The target is a PPPDE domain-containing protein from the fungus Fomitopsis schrenkii, and the binder is a minibinder of 64 residues. Every structure here comes from a prediction model, and every effect on binding is that model's presumably sensible guess, not a measurement.

Target sequence: MRNYRVYLAQYSGNVHRPNDPNRHMEIVVITRLEGKTEIGIAFHITGDTTSWRFTVTEDLHWINSAYCGRIPLGTIPATPTALQALENLLRTNHIYHNDAMFNCQRWAWTAGLLMIEHKYPVIEFPHDFRAFLEAMEASYGNWNNGNDSD
Starting design: KLTEKQRKSLFIALVQKVQRLSRKAIRKWEEYVEGGDEAALEEFFETLEKIIDTIEEMEEVLRQ

Structure prediction before any mutation:
């Protein structure tokens, strides 16, 4: 039985600013290969403090010039039903508006927690936001040092 | 099918990967020379192999 790999990936807003505190974060499901190129679907929020909305990006070439690390969120069955179920779940993840403390990073963190709550096989996911940010900084460091970066 | 913009972005990502791997290779060589760490020497050669693989991926992107 084949599975899709799921990651929480991060992207710099500027490739020359590796420690940008506003890195964009999204949930990526790897759904196919075109040659060696991994193609996926991203679940994230887009907008700003007044307009955040759940966004699905299909046919994503998720490794690009802005990519700067990831953490694993496990796997799902490689079926349209499992993929749709994950999308439906993540669409219910709460989005706050007019809240200066809310952004795509906090949304992505609570998305991972929501997956755990709904019994997805996510391993070693940080259960507080500070630890989550530390894990994402560690993944950036591994990526930057050439360790386990893809 | 990659768009031209996506292909350029992927190529840049692969060049950047070679840069990161090159820094790692230098670091592993220095660890071996300074401390005789045989594991670091093995990692050095593994890193060189990854650089070669990445360059091959870059060539494949250009043929698309």
């Amino acid at each position: 039985m084949r599975n899709y790999r799921v990651y929480l990936a991060q992207y710099s807003g500027n490739v020359h600013r590796p420690n940008d505190p506003n890195r964009h974060m999204e949930i990526v499901v790897i759904t196919r290969l075109e040659g060696k190129t991994e193609i996926g679907i991203a679940f994230h929020i887009t907008g700003d403090t007044t307009s955040w909305r759940f966004t699905v990006t299909e046919d994503l070439h998720w490794i690009n010039s802005a990519y700067c690390g990831r953490i694993p969120l496990g796997t799902i069955p490689a079926t349209p039903t499992a993929l749709q179920a994950l999308e439906n779940l993540l669409r219910t993840n709460h989005i706050y508006h007019n809240d200066a403390m809310f952004n795509c990073q906090r949304w992505a963190w609570t998305a991972g927690l929501l997956m755990i709550e709904h019994k997805y096989p996510v391993i070693e996911f940080p259960h507080d936001f500070r630890a989550f940010l530390e894990a994402m900084e560690a993944s950036y460091g591994n990526w930057n040092n050439g360790n386990d970066s893809d | 099918k990659l768009t031209e913009k996506q292909r350029k972005s992927l190529f840049i990502a692969l060049v950047q990967k070679v840069q990161r791997l090159s820094r790692k290779a230098i670091r592993k060589w220095e660890e071996y020379v300074e401390g005789g760490d045989e594991a670091a020497l093995e990692e050095f050669f593994e890193t060189l192999e990854k650089i070669i693989d990445t360059i091959e991926e870059m060539e494949e992107v250009l043929r698309q």

The starting design has a short loop followed by two helices. In the model, the loop and the first helix cover most of the site. Near the start of the chain, the binder's K1 makes a backbone H-bond to the target's E34, and L2 and Q6 lie against the target's H61, with Q6 also H-bonding to it. S9 H-bonds to the target's S65 through both backbone and side chain, I12 packs on S65, and A13 sits against N64. Further along the same helix, R20, R23 and R27 H-bond to the backbone of the target's W143, N144 and N145 in turn, while K24 reaches G146 and N147. The second helix adds one contact, E57 against the target's K36.

Each trial applies its mutations to the best design so far, and a variant replaces that design only if it ranks higher.

## Trial 1: A13T

What happens when A13, a small residue on helix 1 facing the target's N64, becomes threonine? The variant ranks lower, so the starting design remains the best design so far. A13 packs on N64 with little more than a methyl group. With T13 the model finds no placement it trusts, so there are no new contacts to compare. A likely reason is size: threonine is bulkier, and the space beside N64 may be tight.

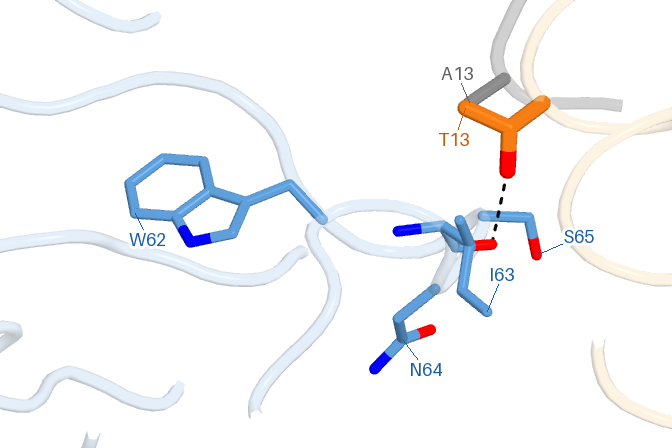
A13T beside the target's W62, I63, N64 and S65, with the old side chain in gray, the new one in orange and the target's residues in blue. In every panel, a dashed line is a polar contact in that particular model; the discussion ignores those that don't recur across predictions.

## Trial 2: R20I

R20 sits midway along helix 1, near the target's W143 and N144. Can isoleucine take its place? The variant ranks far lower, and the mutation is not kept. R20 packs on both target residues and H-bonds to the backbone of W143. I20 gets no dependable pose. Isoleucine is uncharged and its side chain cannot H-bond, which probably explains much of the predicted loss.

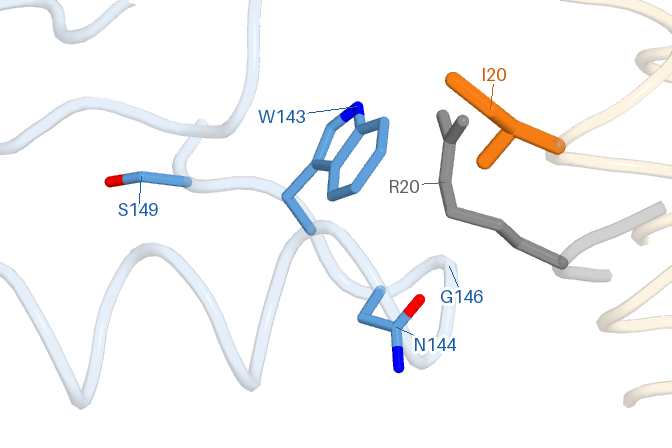
R20I beside the target's W143, N144, G146 and S149.

## Trial 3: K1F, Q6N, I12V and R20L

How does the starting design respond to four mutations at once: K1F in the loop, and Q6N, I12V and R20L along helix 1? Predicted affinity falls by a large margin, and none of the four is carried forward. The old residues touch the target's E34 (K1), H61 (Q6), S65 (I12), and W143 with N144 (R20). The model is unsure where any of the replacements sit. R20L again swaps an H-bonding, charged side chain for a greasy one, as R20I does, so it may well contribute, but the trial cannot divide the blame.

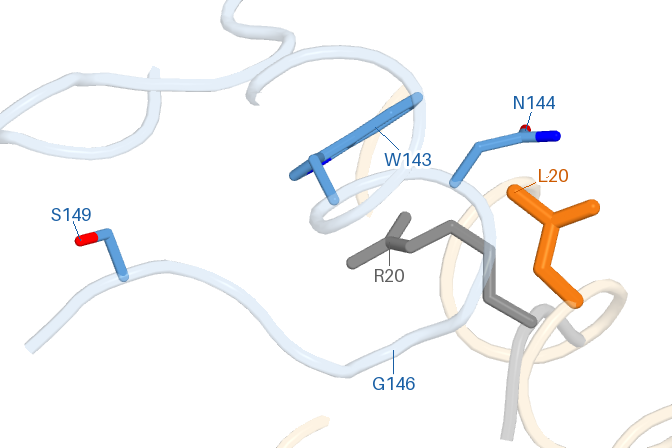
R20L beside the target's W143, N144, G146 and S149.

## Trial 4: K24G

What does K24 contribute, judging by its replacement with glycine? The modelled interaction gets weaker, and K24 stays. In the best design so far, K24 packs on the target's G146 and H-bonds to N147. The variant has no trustworthy pose, but glycine has no side chain with which to make either contact, and that is the probable reason for the drop.

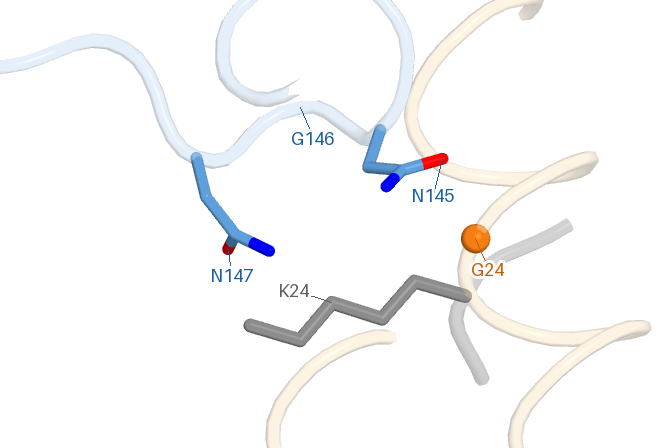
K24G beside the target's N145, G146 and N147.

## Trial 5: K1E, R20Y and L21Y

Would tyrosines at neighboring positions 20 and 21 suit the target's W143 to G146 stretch, with K1E changing the loop at the same time? This variant ranks far lower, and the best design so far is unchanged. K1 makes its backbone H-bond to the target's E34, R20 holds W143 and N144, and L21 only grazes G146. None of the new residues is placed reliably. One plausible factor is that K1E sets a negative charge near the negative E34, though R20 is lost as well and the effects cannot be separated.

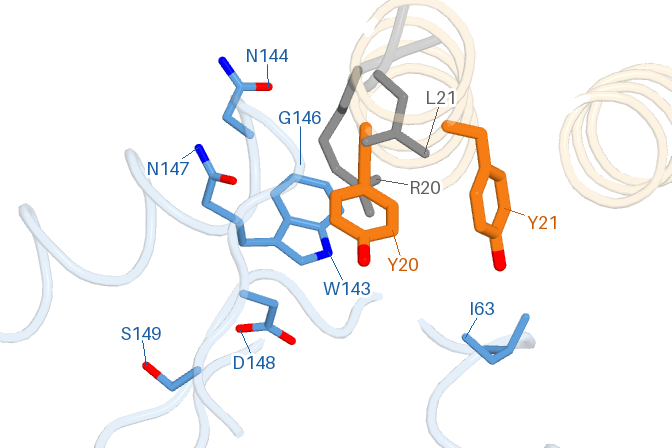
R20Y and L21Y beside the target's I63, W143, N144, G146, N147, D148 and S149.

## Trial 6: A13P

Proline is also compact. Does it do the job of A13 against the target's N64? It ranks lower, and A13 is retained. The modest packing on N64 gives way to a pose the model does not trust. Proline fits poorly in the middle of a helix, so the likely trouble is helix 1 itself as much as the contact.

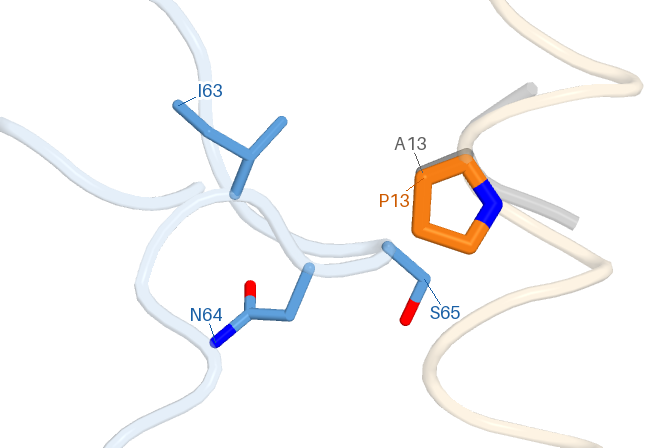
A13P beside the target's I63, N64 and S65.

## Trial 7: E57H

E57 is on helix 2, lying against the target's K36. What does histidine do there? Predicted affinity rises by a large margin, and H57 becomes part of the best design so far. E57 only packs on K36, whereas H57 packs on both K36 and T37 and H-bonds to T37. Histidine's ring can pack and H-bond at once, which probably suits this pair. Other contacts appear too: Q6 makes a backbone H-bond to the target's H61, D53 forms a salt bridge with K36, and E60 packs on G35.

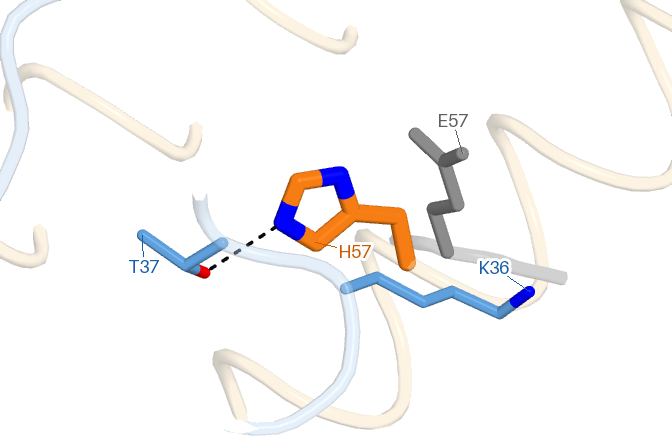
E57H beside the target's K36 and T37.

## Trial 8: L2E, S9P, A13L and R20Y

With H57 in place, how does the design take L2E in the loop together with S9P, A13L and R20Y on helix 1? It ranks far lower, and all four are dropped. L2 packs on the target's L60 and H61, S9 H-bonds to S65, A13 rests on N64, and R20 holds W143 and N144. No replacement has a pose worth reading. Proline lacks the hydroxyl that serine offers S65, which may account for part of the predicted loss, but the four mutations are tested only together.

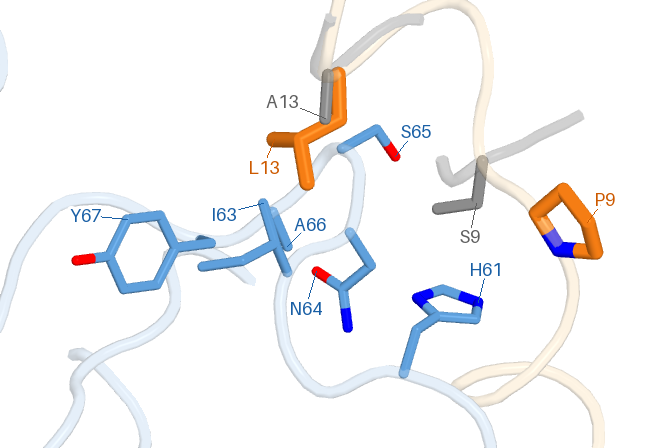
S9P and A13L, with the variant laid onto the earlier design's pose, beside the target's H61, I63, N64, S65, A66 and Y67.

## Trial 9: Q6E, K8I and L62A

What if Q6 gains a negative charge as Q6E, while K8I and L62A alter two residues with no steady target contact? The ranking is essentially level, so the best design so far stays as it is. Q6 packs on the target's L60 and H61 and makes a backbone H-bond to H61; E6 scarcely meets H61. D53 also loses its salt bridge with K36, while L10 begins packing on I63. These losses and gains may roughly cancel, though the contacts alone cannot prove it.

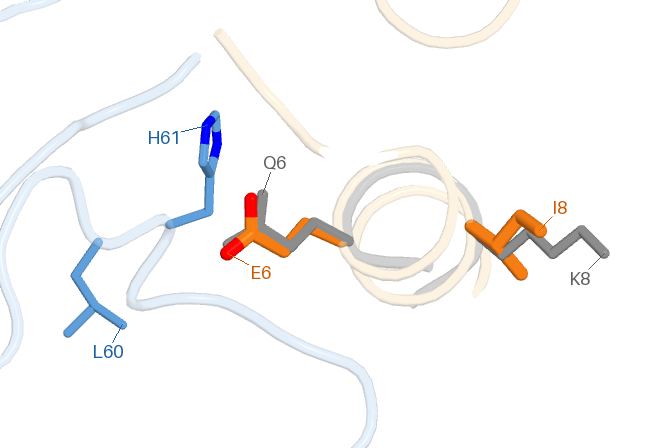
Q6E and K8I beside the target's L60 and H61.

## Trial 10: R20Q, R27F and E60H

Glutamine is polar like arginine but uncharged. Is R20Q acceptable when R27F and E60H come with it? The modelled interaction becomes far weaker, and the three mutations are not kept. Q20 still packs on the target's W143 and N144 but loses the H-bond to the backbone of W143. F27 loses R27's H-bond to the backbone of N145, and phenylalanine's side chain has no means of replacing it, a likely part of the cost. H60 keeps only faint contact with the target's E34, G35 and K36, where E60 packs on G35 and K36 and H-bonds to the backbone of K36. R23 loses its H-bond to N144 as well.

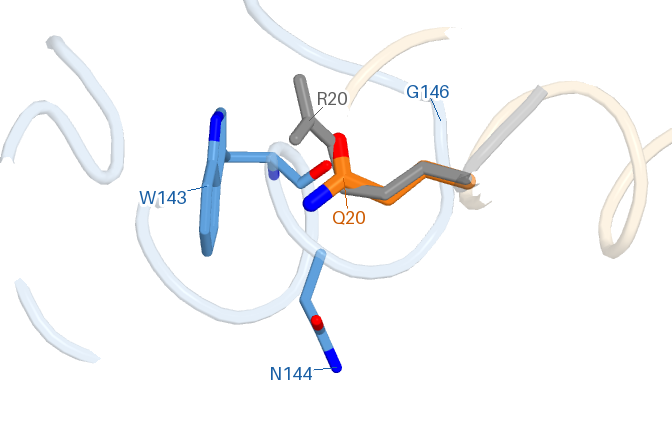
R20Q beside the target's W143, N144 and G146.

## Trial 11: K1V, A13Y, R20I and D53Y

Can two tyrosines, A13Y on helix 1 and D53Y on helix 2, find new partners alongside K1V and R20I? The variant ranks lower, and the best design so far holds. Here the binder moves to a different pose. Y13 packs on the target's M101, R106 and W109 and H-bonds to the backbone of M101; Y53 packs on H94 and Y96 and H-bonds to the backbone of I95. I20 packs on M101, and V1 makes a backbone H-bond to I116. The old contacts of A13 with N64, R20 with W143 and N144, and D53 with K36 are gone. The new contacts are plentiful, so the list by itself does not explain the lower rank.

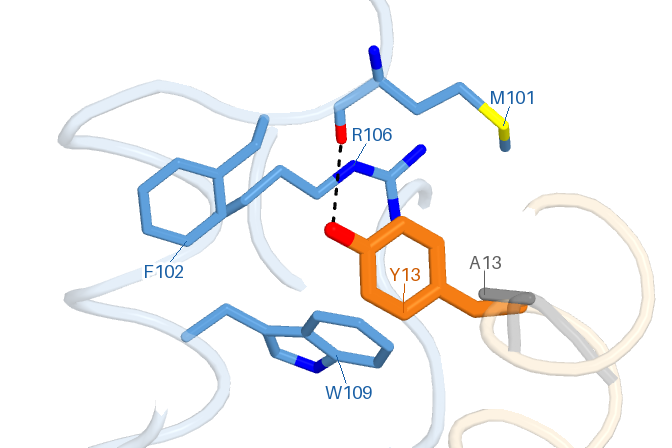
A13Y, with the old binder laid onto the new pose, beside the target's M101, F102, R106 and W109.

## Trial 12: K1W, K24S and E60H

How does the design fare with K1W in the loop, K24S on helix 1 and E60H on helix 2? It falls far down the ranking, and nothing is carried forward. K1 scarcely meets the target's E34 and L60, but K24 packs on G146 and H-bonds to N147, and E60 packs on G35 and K36 and H-bonds to the backbone of K36. The replacements have no reliable placement. Serine is shorter than lysine and uncharged, so it may not reach N147, though E60H could matter just as much.

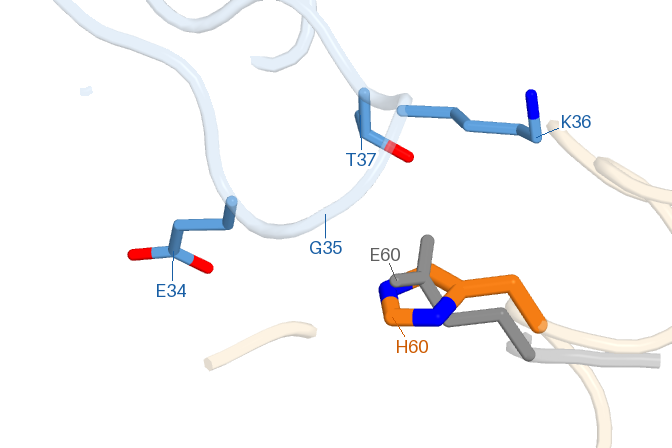
E60H beside the target's E34, G35, K36 and T37.

## Trial 13: L2M, Q6E and A39Q

Q6E returns, now with L2M in the loop and A39Q on helix 2. Does the new company matter? This variant ranks higher, and M2, E6 and Q39 join H57 in the best design so far. M2 packs on the target's H61 but no longer on L60, E6 hardly meets H61, and Q39 has no steady target contact, just like A39. L10 now packs on I63. These changes are small and mixed, so they do not explain the predicted gain, and no single mutation can claim it.

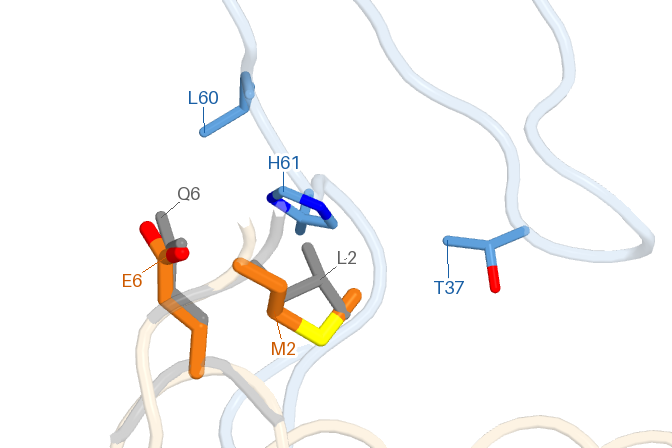
L2M and Q6E beside the target's T37, L60 and H61.

## Trial 14: F11Y, E30T, K50R and D53K

What follows from F11Y and E30T on helix 1 combined with K50R and D53K on helix 2? Predicted affinity rises, and all four mutations enter the best design so far. Positions 11 and 30 have no steady target contact before or after. K50 has none either, but R50 H-bonds to the backbone of the target's G146 and D148 and forms salt bridges with D148 and D150. In exchange, D53 and E56 lose their salt bridges with K36, and L10 stops packing on I63. Arginine's positive charge near two aspartates is the likeliest source of the gain, though the trial does not isolate it.

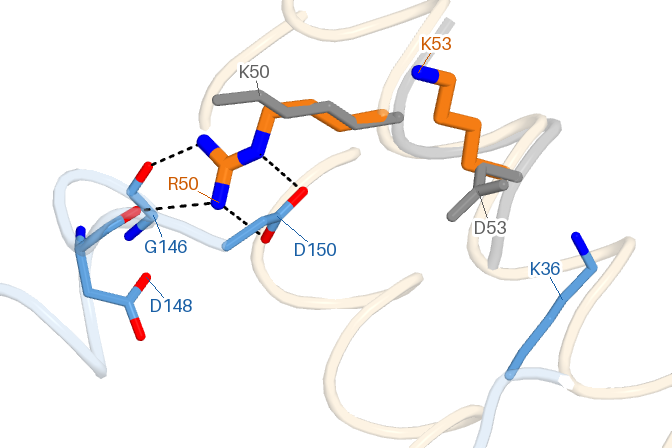
K50R and D53K beside the target's K36, G146, D148 and D150.

## Trial 15: E6Q, K17E, L21R and R50H

If R50H removes the new arginine while L21R adds another on helix 1, and E6Q and K17E change two more charges, where does the design land? It ranks far lower, and the best design so far is untouched. H50 makes none of R50's contacts, and E17 loses K17's salt bridge with the target's D150. R21 gains an H-bond to the backbone of G146, while K24 loses its own there; Q6 packs on H61. K17E brings a negative charge toward a negative aspartate, which probably hurts, but R50H is an equally open suspect.

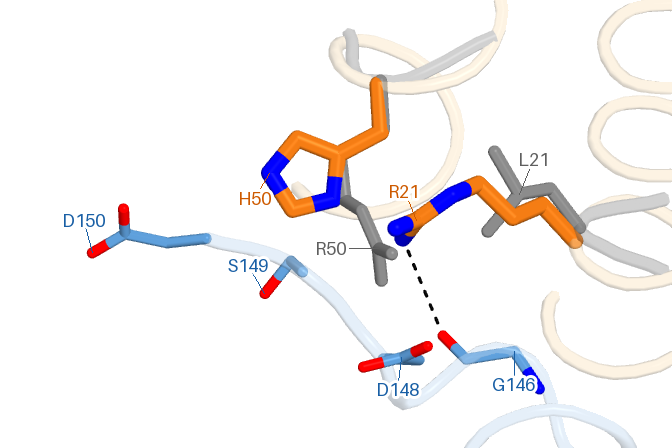
R50H and L21R beside the target's G146, D148, S149 and D150.

## Trial 16: L10M, Q16D, E56N and H57D

Is an acid at position 57 a good match for the target's K36, when H57D is joined by L10M, Q16D and E56N? The variant drops far below the best design so far and is not kept. D57 does form a salt bridge with K36, but it gives up H57's packing and H-bond to T37. E60 also loses its packing on G35 and its H-bond to the backbone of K36. M10 still packs on T37, D16 barely meets S65 as Q16 does, N56 drops a faint contact with K36, and E6 gains packing on H61. The salt bridge apparently does not make up for what is lost around it.

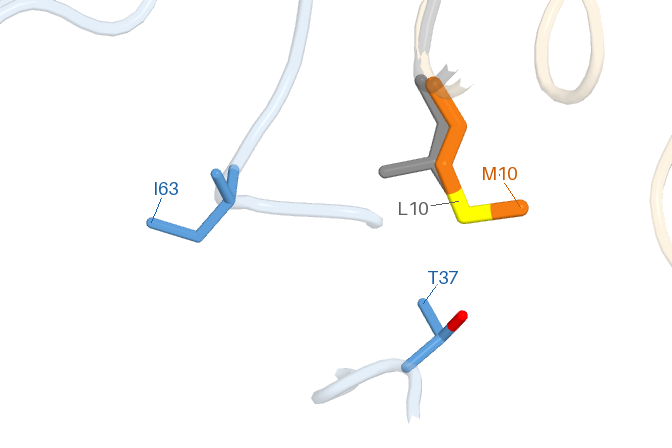
L10M beside the target's T37 and I63.

## What this target wants from a binder

The overall best is the design from trial 14, and it ranks far above the starting design.

Final design: KMTEKERKSLYIALVQKVQRLSRKAIRKWTEYVEGGDEQALEEFFETLERIIKTIEHMEEVLRQ

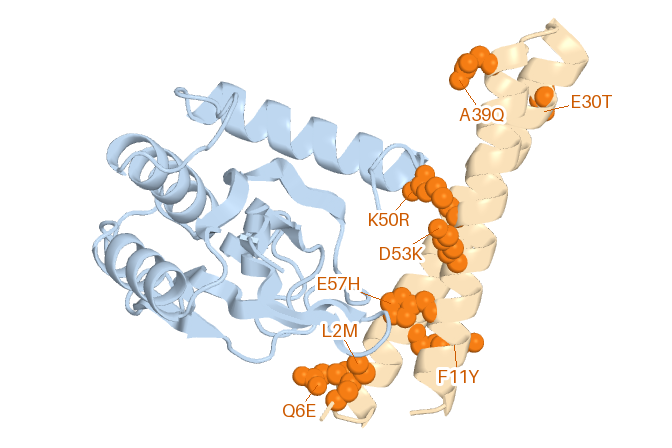
The whole final complex, with the target in pale blue, the binder in pale orange and the side chains that differ from the start as orange spheres.

The predictions favor a positively charged, H-bonding face on helix 1 against the target's W143 to N147. R20 is the clearest case: isoleucine alone ranks far lower, and every combination that replaces R20 also falls. K24 matters too, since glycine alone costs rank. R23 and R27 make similar H-bonds, but R23 is never varied and R27 changes only in company.

Toward D148 and D150, the predictions favor positive side chains at 17 and 50. The evidence comes from combined mutations, so it is suggestive rather than settled. Position 13, beside N64, favors small alanine; threonine and proline each rank lower alone, and the larger leucine and tyrosine appear only in variants that fall. S9 suits S65 through its H-bonds, though only one combination tests it.

On helix 2, H57 is the best-supported choice, packing on K36 and T37 and H-bonding to T37. E60 seems worth keeping beside it, as both combinations with E60H rank far lower. Around H61, M2 and E6 are acceptable in the final design, but their separate effects remain unknown.

What the predictions advise against is uncharged replacements at R20, bulk or proline at A13, loss of the K24 side chain and, more tentatively, negative charge facing D150. Nor should a single salt bridge to K36 be bought at the price of the contacts around T37.